# Fitting an antibody to a LuxR-type helix-turn-helix domain

How do you grip a loop and its flanking helices when they offer mostly charges, amides and exposed backbone? Water already suits these groups, so a binder must replace the hydrogen bonds it displaces. That is the problem posed by this site on an HTH luxR-type domain-containing protein from Brevundimonas.

Target: MRQTPPFPLPARALTHRQRQCLTLAAEGLTSARIGTALGLSPRTVDEHLADACNLLGVRTRIQAVARLTAALSDSPTPVSTPP

Starting antibody Fv: VH: EVQLLESGGGLVQPGGSLRLSCAVSGITVSNYQMNWVRQAPGKGLEWIGIIYGNGRTDYATWAKGRFTISRDNSKNTVYLQMNSLRAEDTAVYYCARDNKGGYNLAAPGLWGQGTLVTVSS VL: DIQMTQSPSSVSASVGDRVTITCQSSPSVGEVVVSWYQQKPGKAPKLLIYEASKLQSGVPSRFSGSGSGTDFTLTISSLQPEDFATYYCGGLDSNNSPFTFGGGTKVEIK

Here is the predicted structure of the unmutated complex.
């Protein structure tokens, strides 16, 4: 069994859509407003944010925002592919 | 059609080790946050820990050091390694998937049926 | 880890009664995110309520959740025969990963 990295993966694991949603969430937008901005339902936005949380190894979007900010500061390498 | 099936429970002596499996079908397990929870006979629920899609784990403070959660994506299976077992570790052990699609995903939502671990001399 | 204090530990009730169960969290840095579970003997727990007040799919509308801050409530508006079970709250601080269950409330037939 191959062990996963001992620390959170960089934000490069996120898809383009996940990064878009999380970036707007970091700006304080609700799922409804993110949905309006991106042409997505609030449910679909919630799913993207949940997937981002899972990929960043956290349970909440507040924690995911913190991980995204830290990952961008530590690594300038672009990551996600669009869904 | 999503199923979580725990296995690997049984009788073990104090000080021993045991690895539990949670075989998952109907979903790709790494797309979800997966929990282990236990329940001693006649007692309440006790959260053990969680594994995320990126492989990070978090644990209840009491579980750190003795319990380790891991995942094998090729087998779509989550594991709980338990070491230095004591009588108080006797419990039914459940795996549970976090609820997905809520505003804050912070709750085990879909549960397996559990596997009994008995730690006895 | 936050602590979740659940009360009462048991309640004896009749079909048709309104049952109220409370859960109080220890102080937290972030918002407390609360869920409620039902467990029948020999069965795995079943999620009823998530995010304090949102009803899980397939759960009857007689179940409701409310509360904010540190104080949370599960209400069964009209107890049915199938509702005799043990109920648990569970939660976490939104800024923290560890989850914690309350001690449980056994709802018994009078």
């Amino acid at each position: 069994m191959r062990q996963t990295p001992p620390f959170p993966l960089p934000a490069r694991a996120l898809t383009h859509r996940q990064r878009q949603c999380l970036t707007l969430a970091a700006e304080g937008l609700t799922s409804a407003r993110i949905g309006t901005a991106l042409g997505l339902s609030p449910r679909t936005v919630d799913e993207h944010l949940a997937d981002a949380c899972n990929l960043l190894g956290v349970r909440t979007r507040i924690q995911a925002v913190a991980r995204l900010t830290a990952a961008l500061s530590d690594s300038p390498t672009p990551v996600s592919t669009p869904p | 059609e999503v199923q979580l099936l725990e296995s690997g429970g049984g009788l073990v002596q104090p000080g021993g080790s045991l690895r539990l499996s949670c075989a998952v079908s109907g979903i790709t397990v790494s797309n979800y946050q997966m929990n282990w929870v236990r329940q001693a006979p006649g007692k309440g629920l006790e959260w053990i820990g969680i594994i995320y899609g990126n492989g990070r784990t978090d644990y209840a403070t009491w579980a750190k050091g003795r319990f380790t959660i891991s995942r094998d994506n090729s087998k779509n299976t989550v594991y709980l390694q338990m070491n230095s077992l004591r009588a108080e570790d006797t419990a039914v052990y459940y795996c549970a998937r976090d609820n997905k699609g809520g505003y804050n995903l912070a709750a085990p939502g879909l549960w397996g049926q559990g596997t009994l671990v008995t730690v006895s001399s | 880890d936050i602590q979740m204090t659940q009360s009462p530990s048991s309640v004896s009730a009749s079909v048709g009664d309104r049952v109220t169960i409370t859960c109080q969290s220890s102080p937290s840095v972030g918002e407390v995110v609360v869920s409620w579970y039902q467990q029948k003997p020999g069965k795995a727990p079943k999620l009823l309520i998530y995010e304090a007040s949102k009803l899980q799919s397939g759960v009857p509308s007689r179940f409701s959740g409310s509360g904010s801050g540190t104080d949370f409530t599960l209400t069964i508006s009209s107890l049915q025969p199938e509702d005799f079970a043990t109920y648990y709250c569970g939660g976490l601080d939104s800024n923290n990963s560890p989850f914690t269950f309350g001690g449980g409330t056994k709802v018994e037939i009078k």

All structures and binding changes here are computed, not measured. Numbering is sequential along each chain.

Initially, heavy-chain Ser30, Asn31 and Gly53 hydrogen-bond through their backbones to target Asn54. Heavy-chain Asn35, Ile50, Tyr52 and Asp98 join light-chain Leu92, Ser97 and Phe99 around target Arg59. Each variant is built on the incumbent, the best design so far.

## Light-chain p.Asn95Tyr and p.Ser97Asp

Problem: Up, down or flat: where does predicted binding go?

Solution: Flat, so the incumbent stays. Light-chain Tyr95 settles against target Ile62, while position 97 loses its backbone hydrogen bond to target Arg59. Gain and loss may cancel.

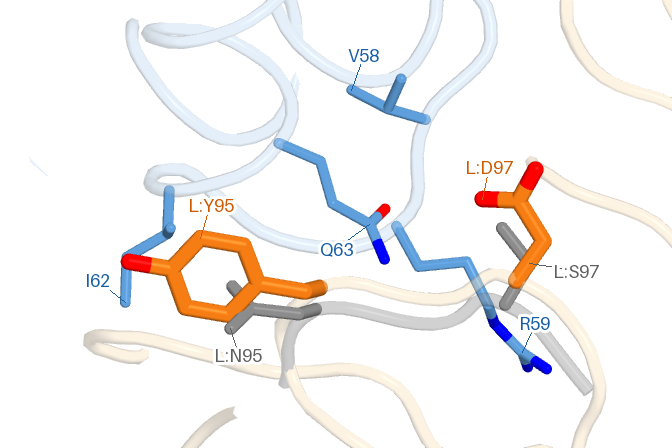
Light-chain p.Ser97Asp and p.Asn95Tyr (old side chains gray, new orange) beside target Arg59, Ile62 and Gln63 (blue). Dashes in these pictures mark polar contacts in a single prediction; only those that persist from model to model count as bonds in the text.

## Heavy-chain p.Tyr32Ser, p.Gly53Gln, p.Asn104Asp and p.Ala106Asp

Problem: Should this variant bind better or worse?

Solution: Much worse, by prediction, with no reliable placement on the target. Heavy-chain Gly53 holds its backbone against target Asn54, where a side chain might crowd the fit, though the other mutations could contribute.

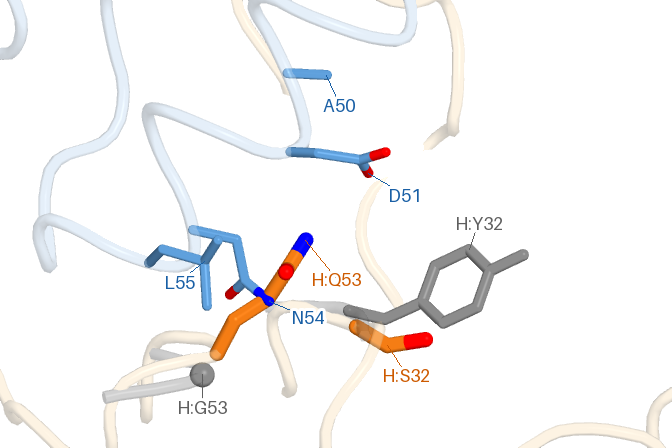
Heavy-chain p.Gly53Gln and p.Tyr32Ser, overlaid on the earlier pose, near target Asn54 and Leu55.

## Light-chain p.Ser97Tyr and p.Phe99Asp

Problem: What's the computed binding verdict?

Solution: Indifferent. Light-chain Asp99 replaces aromatic packing with a salt bridge to target Arg59, which also gains a bond to the heavy-chain Ala106 backbone. However, the arginine loses hydrogen bonds to light-chain position 97 and heavy-chain Asn35, apparently an even trade.

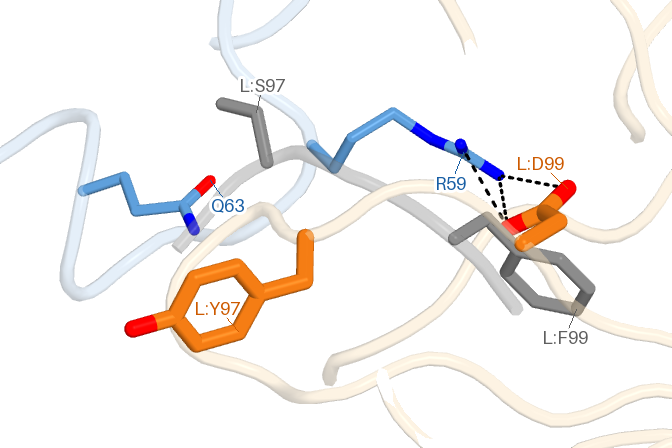
Light-chain p.Ser97Tyr and p.Phe99Asp with target Arg59 and Gln63.

## Heavy-chain p.Tyr32Arg, p.Arg56Asn, p.Asp98Tyr and p.Gly102Arg

Problem: Which way does predicted affinity move?

Solution: Sharply downward. The mutations remove heavy-chain Asp98, which pairs with target Arg59, and heavy-chain Arg56, which bonds to the target Gly57 backbone. Those losses may matter, but the new arrangement is uncertain.

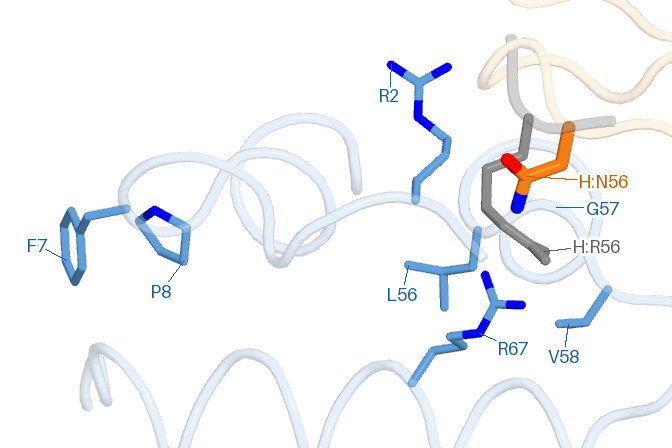
Heavy-chain p.Arg56Asn near target Gly57 and Arg67.

## Heavy-chain p.Asn31Thr, p.Asn35Lys, p.Tyr52His and p.Tyr103Leu

Problem: Where does this variant land against the incumbent?

Solution: Below it in predicted binding, without a trustworthy pose. Heavy-chain Lys35 replaces a hydrogen-bond partner of target Arg59 with a potentially repulsive charge, and histidine may cover target Gly57 through Arg59 less well than tyrosine.

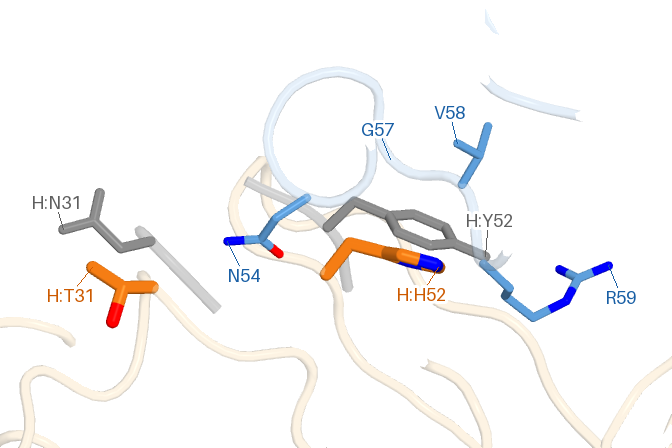
Heavy-chain p.Tyr52His and p.Asn31Thr beside target Asn54, Gly57 and Arg59.

## Heavy-chain p.Tyr32His, p.Asn35Leu, p.Gly53Ala and p.Tyr103Phe

Problem: Can these mutations be called beneficial?

Solution: No, they are predicted to be detrimental. Leucine cannot reproduce the side-chain hydrogen bond from heavy-chain Asn35 to target Arg59, and alanine may crowd target Asn54. With the docking unsettled, both explanations are tentative.

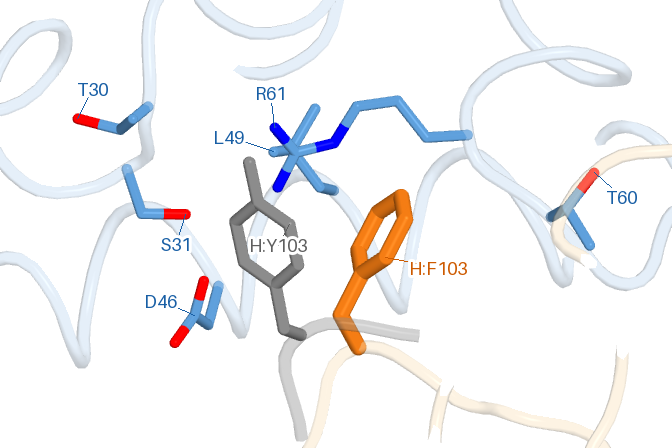
Heavy-chain p.Tyr103Phe near target Asp46, Thr60 and Arg61.

## Heavy-chain p.Tyr103Gln and light-chain p.Asn96Gly

Problem: Is modelled binding up, down or flat?

Solution: Up, making this the incumbent. The light-chain Gly96 backbone and heavy-chain Tyr52 now hydrogen-bond to target Arg59, perhaps helped by glycine's flexibility. Yet that arginine loses heavy-chain Asn35, heavy-chain Asp98 and light-chain Phe99, while heavy-chain position 103 largely releases target Arg61. The contacts do not fully explain the gain.

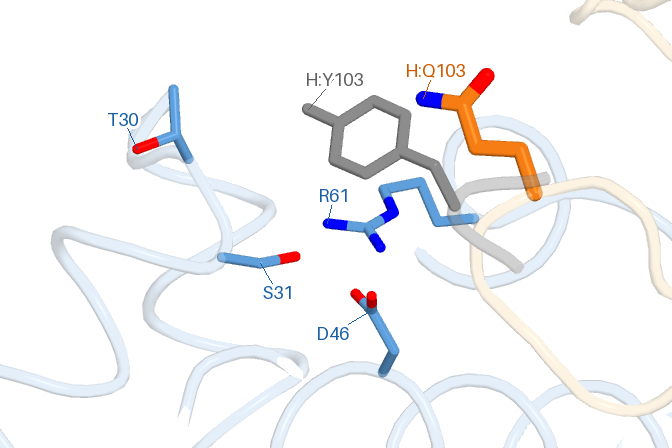
Heavy-chain p.Tyr103Gln near target Asp46 and Arg61.

## Heavy-chain p.Asn31Ser and light-chain p.Leu92Glu

Problem: Is binding expected to get better or worse?

Solution: Worse. Heavy-chain Ser31 keeps the backbone bond to target Asn54, while light-chain Glu92 exchanges packing against target Arg59 for a salt bridge. Packing shifts too, lost at target Leu55 and Gly57 but gained at Ala50. The bridge may not repay stripping water from glutamate.

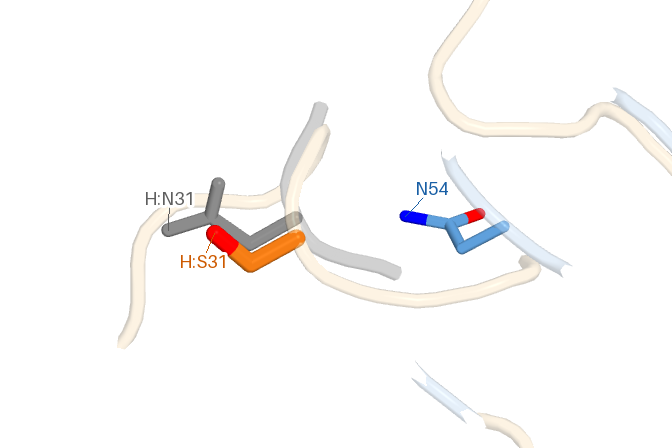
Heavy-chain p.Asn31Ser beside target Asn54.

## Heavy-chain p.Tyr32Glu, p.Gln33Gly, p.Tyr52Asp and p.Lys100His

Problem: What's the verdict on this combination?

Solution: Unfavorable: far weaker predicted binding and no dependable pose. Plausible costs include losing the glutamine bonded to the target Val58 backbone, the ring covering that loop, and the lysine paired with target Asp51.

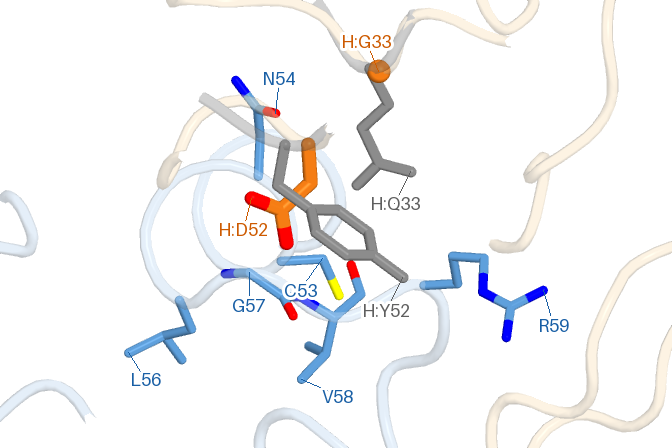
Heavy-chain p.Tyr52Asp and p.Gln33Gly, overlaid on the earlier pose, near target Asn54, Val58 and Arg59.

## Heavy-chain p.Gly101Ser and p.Leu105Met

Problem: In which direction does computed affinity shift?

Solution: Upward, and both mutations carry forward. Heavy-chain Leu105 rests on target Ala50 and Cys53; methionine lies against target Ala50 and Arg59, adding backbone hydrogen bonds to the latter. That arginine regains heavy-chain Asn35 and Asp98 while losing its bond to heavy-chain Tyr52. Flexible, unbranched methionine may seat the loop better, though the serine could help without any lasting contact.

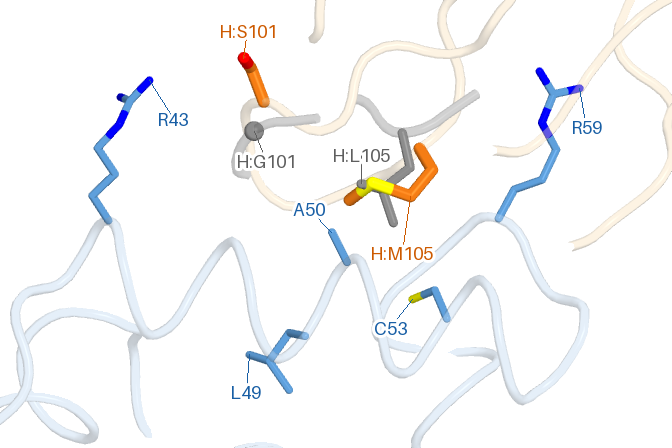
Heavy-chain p.Leu105Met and p.Gly101Ser with target Ala50, Cys53 and Arg59.

## Heavy-chain p.Tyr32His, p.Lys100Asn and p.Gly102His, with light-chain p.Gly96Thr

Problem: Where does this variant stand relative to the incumbent?

Solution: Far below it in the prediction, with its placement unresolved. Asparagine lacks the charge that pairs heavy-chain Lys100 with target Asp51, and replacing the glycines may strain the binder's loops.

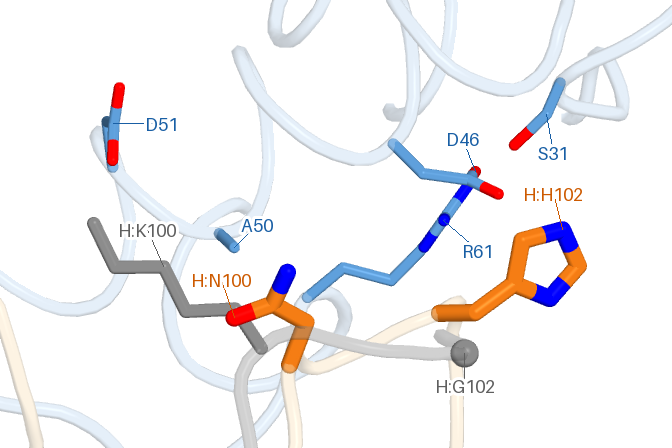
Heavy-chain p.Gly102His and p.Lys100Asn near target Asp46, Ala50 and Asp51.

## Heavy-chain p.Tyr32Asp and light-chain p.Leu92Val

Problem: Does this pair help engage the target?

Solution: No, predicted binding suffers badly. The shorter valine scarcely reaches target Arg59, which also loses a backbone bond from heavy-chain Met105, although heavy-chain Gln103 gains one to target Arg61. Heavy-chain position 32 only grazes target Asn54 either way, so any harm there is probably indirect.

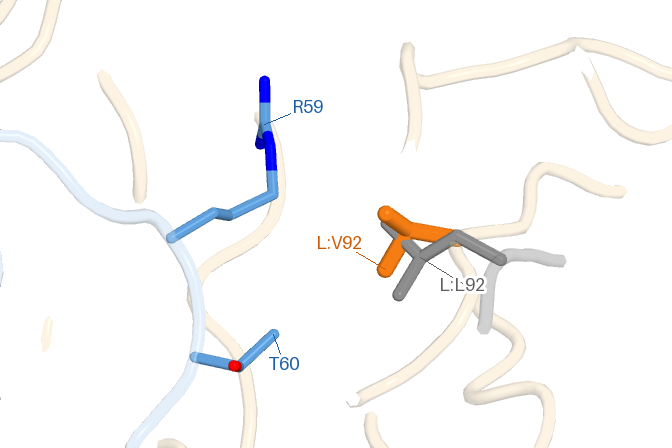
Light-chain p.Leu92Val beside target Arg59 and Thr60.

## Heavy-chain p.Tyr32Asn, p.Asn35Gln and p.Asn54Leu, with light-chain p.Phe99Trp

Problem: Up, down or flat for expected binding?

Solution: Down. Heavy-chain Leu54 reaches target Pro10 but gives up a hydrogen bond to the target Leu55 backbone. Target Arg59 swaps bonds with heavy-chain Asn35 and Asp98 for heavy-chain Tyr52 and Asp58, and hardly meets the tryptophan. The larger side chains may displace it.

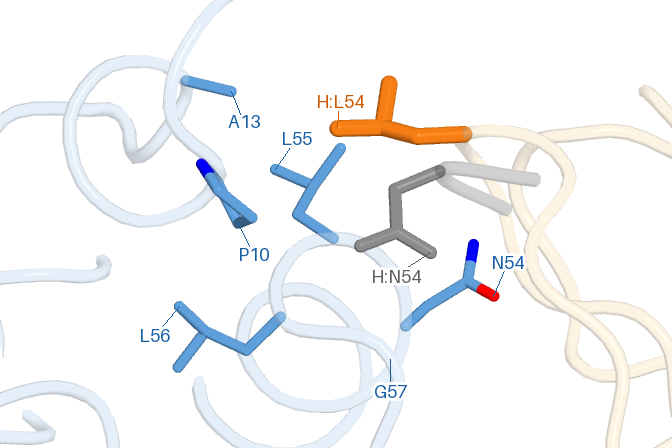
Heavy-chain p.Asn54Leu near target Pro10 and Leu55.

## Heavy-chain p.Asn35Tyr and p.Gly102Ala

Problem: Would the antibody bind better or worse?

Solution: Far worse, as modelled. Target Arg59 again trades bonds with heavy-chain positions 35 and 98 for 52 and 58, suggesting that tyrosine is too bulky here. Heavy-chain Ala102 merely brushes target Asp46, and heavy-chain Asn104 loses its bond to the target Arg61 backbone.

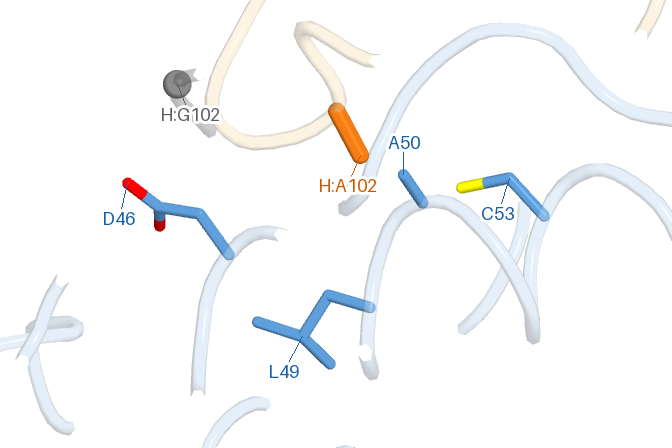
Heavy-chain p.Gly102Ala, with the old binder overlaid on the new pose, near target Asp46 and Ala50.

## Heavy-chain p.Ser30Gln and p.Gln33Tyr

Problem: What's the binding verdict here?

Solution: Strongly unfavorable, by computation. Heavy-chain Gln30 keeps the backbone bond to target Asn54, and heavy-chain Tyr33 extends its packing to target Cys53 and Arg59. That arginine finds new partners but loses bonds to heavy-chain Asn35, Asp98 and Met105. The ring may buy contact at the expense of a better arrangement.

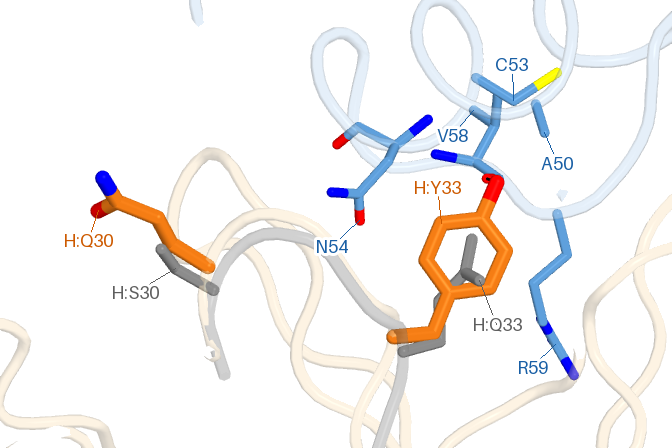
Heavy-chain p.Gln33Tyr and p.Ser30Gln with target Cys53, Asn54 and Arg59.

## Heavy-chain p.Gln33Pro, p.Asn99Ser, p.Asn104Asp and p.Pro108Phe

Problem: Where does predicted affinity head?

Solution: Upward, giving a new incumbent. Proline stays against target Asn54 but drops the bond to target Val58. Aspartate preserves contacts with target Thr60 and Arg61, and its charge may suit this basic stretch. The serine and phenylalanine make little or no contact. Packing grows at target Cys53 and Gly57, and heavy-chain Gln103 bonds to target Arg61, while light-chain Phe99 leaves target Arg59. No single mutation can take the credit.

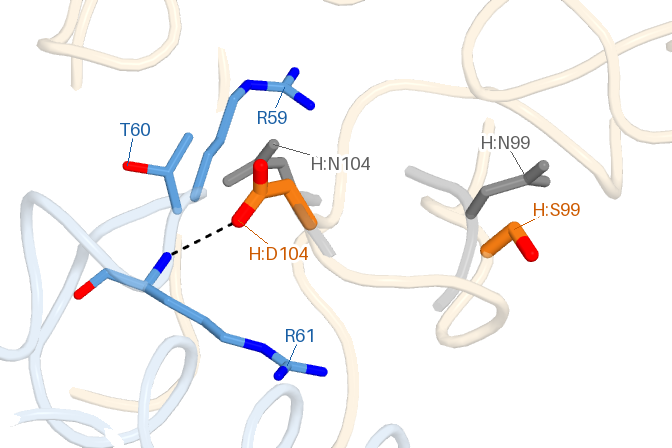
Heavy-chain p.Asn104Asp and p.Asn99Ser with target Arg59, Thr60 and Arg61.

## Heavy-chain p.Ser30Asn, p.Tyr52Asp and p.Asn54Tyr, with light-chain p.Ser94Thr

Problem: How does this variant place against the incumbent?

Solution: Far below it in predicted binding, with no convincing docked structure. Aspartate probably cannot replace the broad ring of heavy-chain Tyr52 over target Gly57 through Arg59, though the other mutations also alter contacting residues.

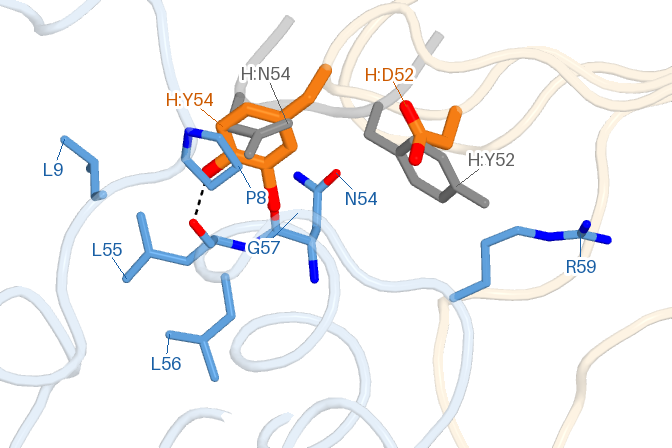
Heavy-chain p.Asn54Tyr and p.Tyr52Asp near target Leu55, Gly57 and Arg59.

## The resulting design

The best design carries heavy-chain p.Gln33Pro, p.Asn99Ser, p.Gly101Ser, p.Tyr103Gln, p.Asn104Asp, p.Leu105Met and p.Pro108Phe, plus light-chain p.Asn96Gly. Its interface is confidently modelled, and its predicted binding is far better than the starting antibody's.

Final sequence: VH: EVQLLESGGGLVQPGGSLRLSCAVSGITVSNYPMNWVRQAPGKGLEWIGIIYGNGRTDYATWAKGRFTISRDNSKNTVYLQMNSLRAEDTAVYYCARDSKSGQDMAAFGLWGQGTLVTVSS VL: DIQMTQSPSSVSASVGDRVTITCQSSPSVGEVVVSWYQQKPGKAPKLLIYEASKLQSGVPSRFSGSGSGTDFTLTISSLQPEDFATYYCGGLDSNGSPFTFGGGTKVEIK

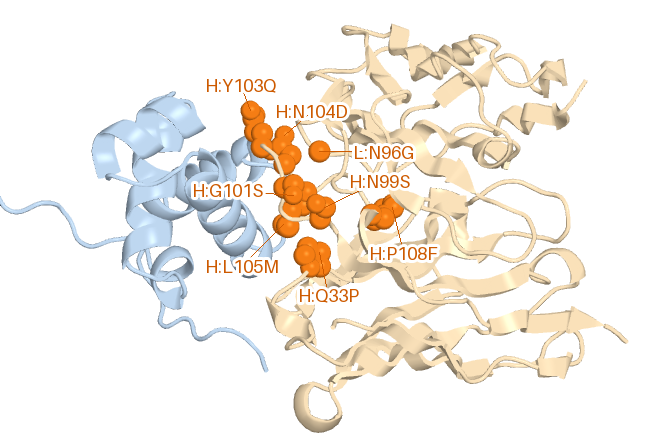
The final complex, with target pale blue, binder pale orange and mutated side chains as orange spheres.

## What this target wants

The predictions favor a mixed pocket for target Arg59: a small amide at heavy-chain 35, an acid at heavy-chain 98, and packing from heavy-chain Ile50, Tyr52 and Met105 and light-chain Leu92. One improved variant loses the amide and acid contacts, so the arrangement has some latitude. Variants adding light-chain acids nearby bring no gain.

Around that pocket, they favor backbone bonds to target Asn54 from heavy-chain positions 30, 31 and a glycine at 53, and a positive heavy-chain Lys100 opposite target Asp51. Polar heavy-chain Gln103 and Asp104 and light-chain Ser94 line target Thr60 and Arg61.

They argue against bulk at heavy-chain 35, side chains at heavy-chain 53 or 102, and replacing heavy-chain Tyr52 or even the barely contacting Tyr32. Each warning rests on combined mutations, so it identifies a risk without isolating a cause.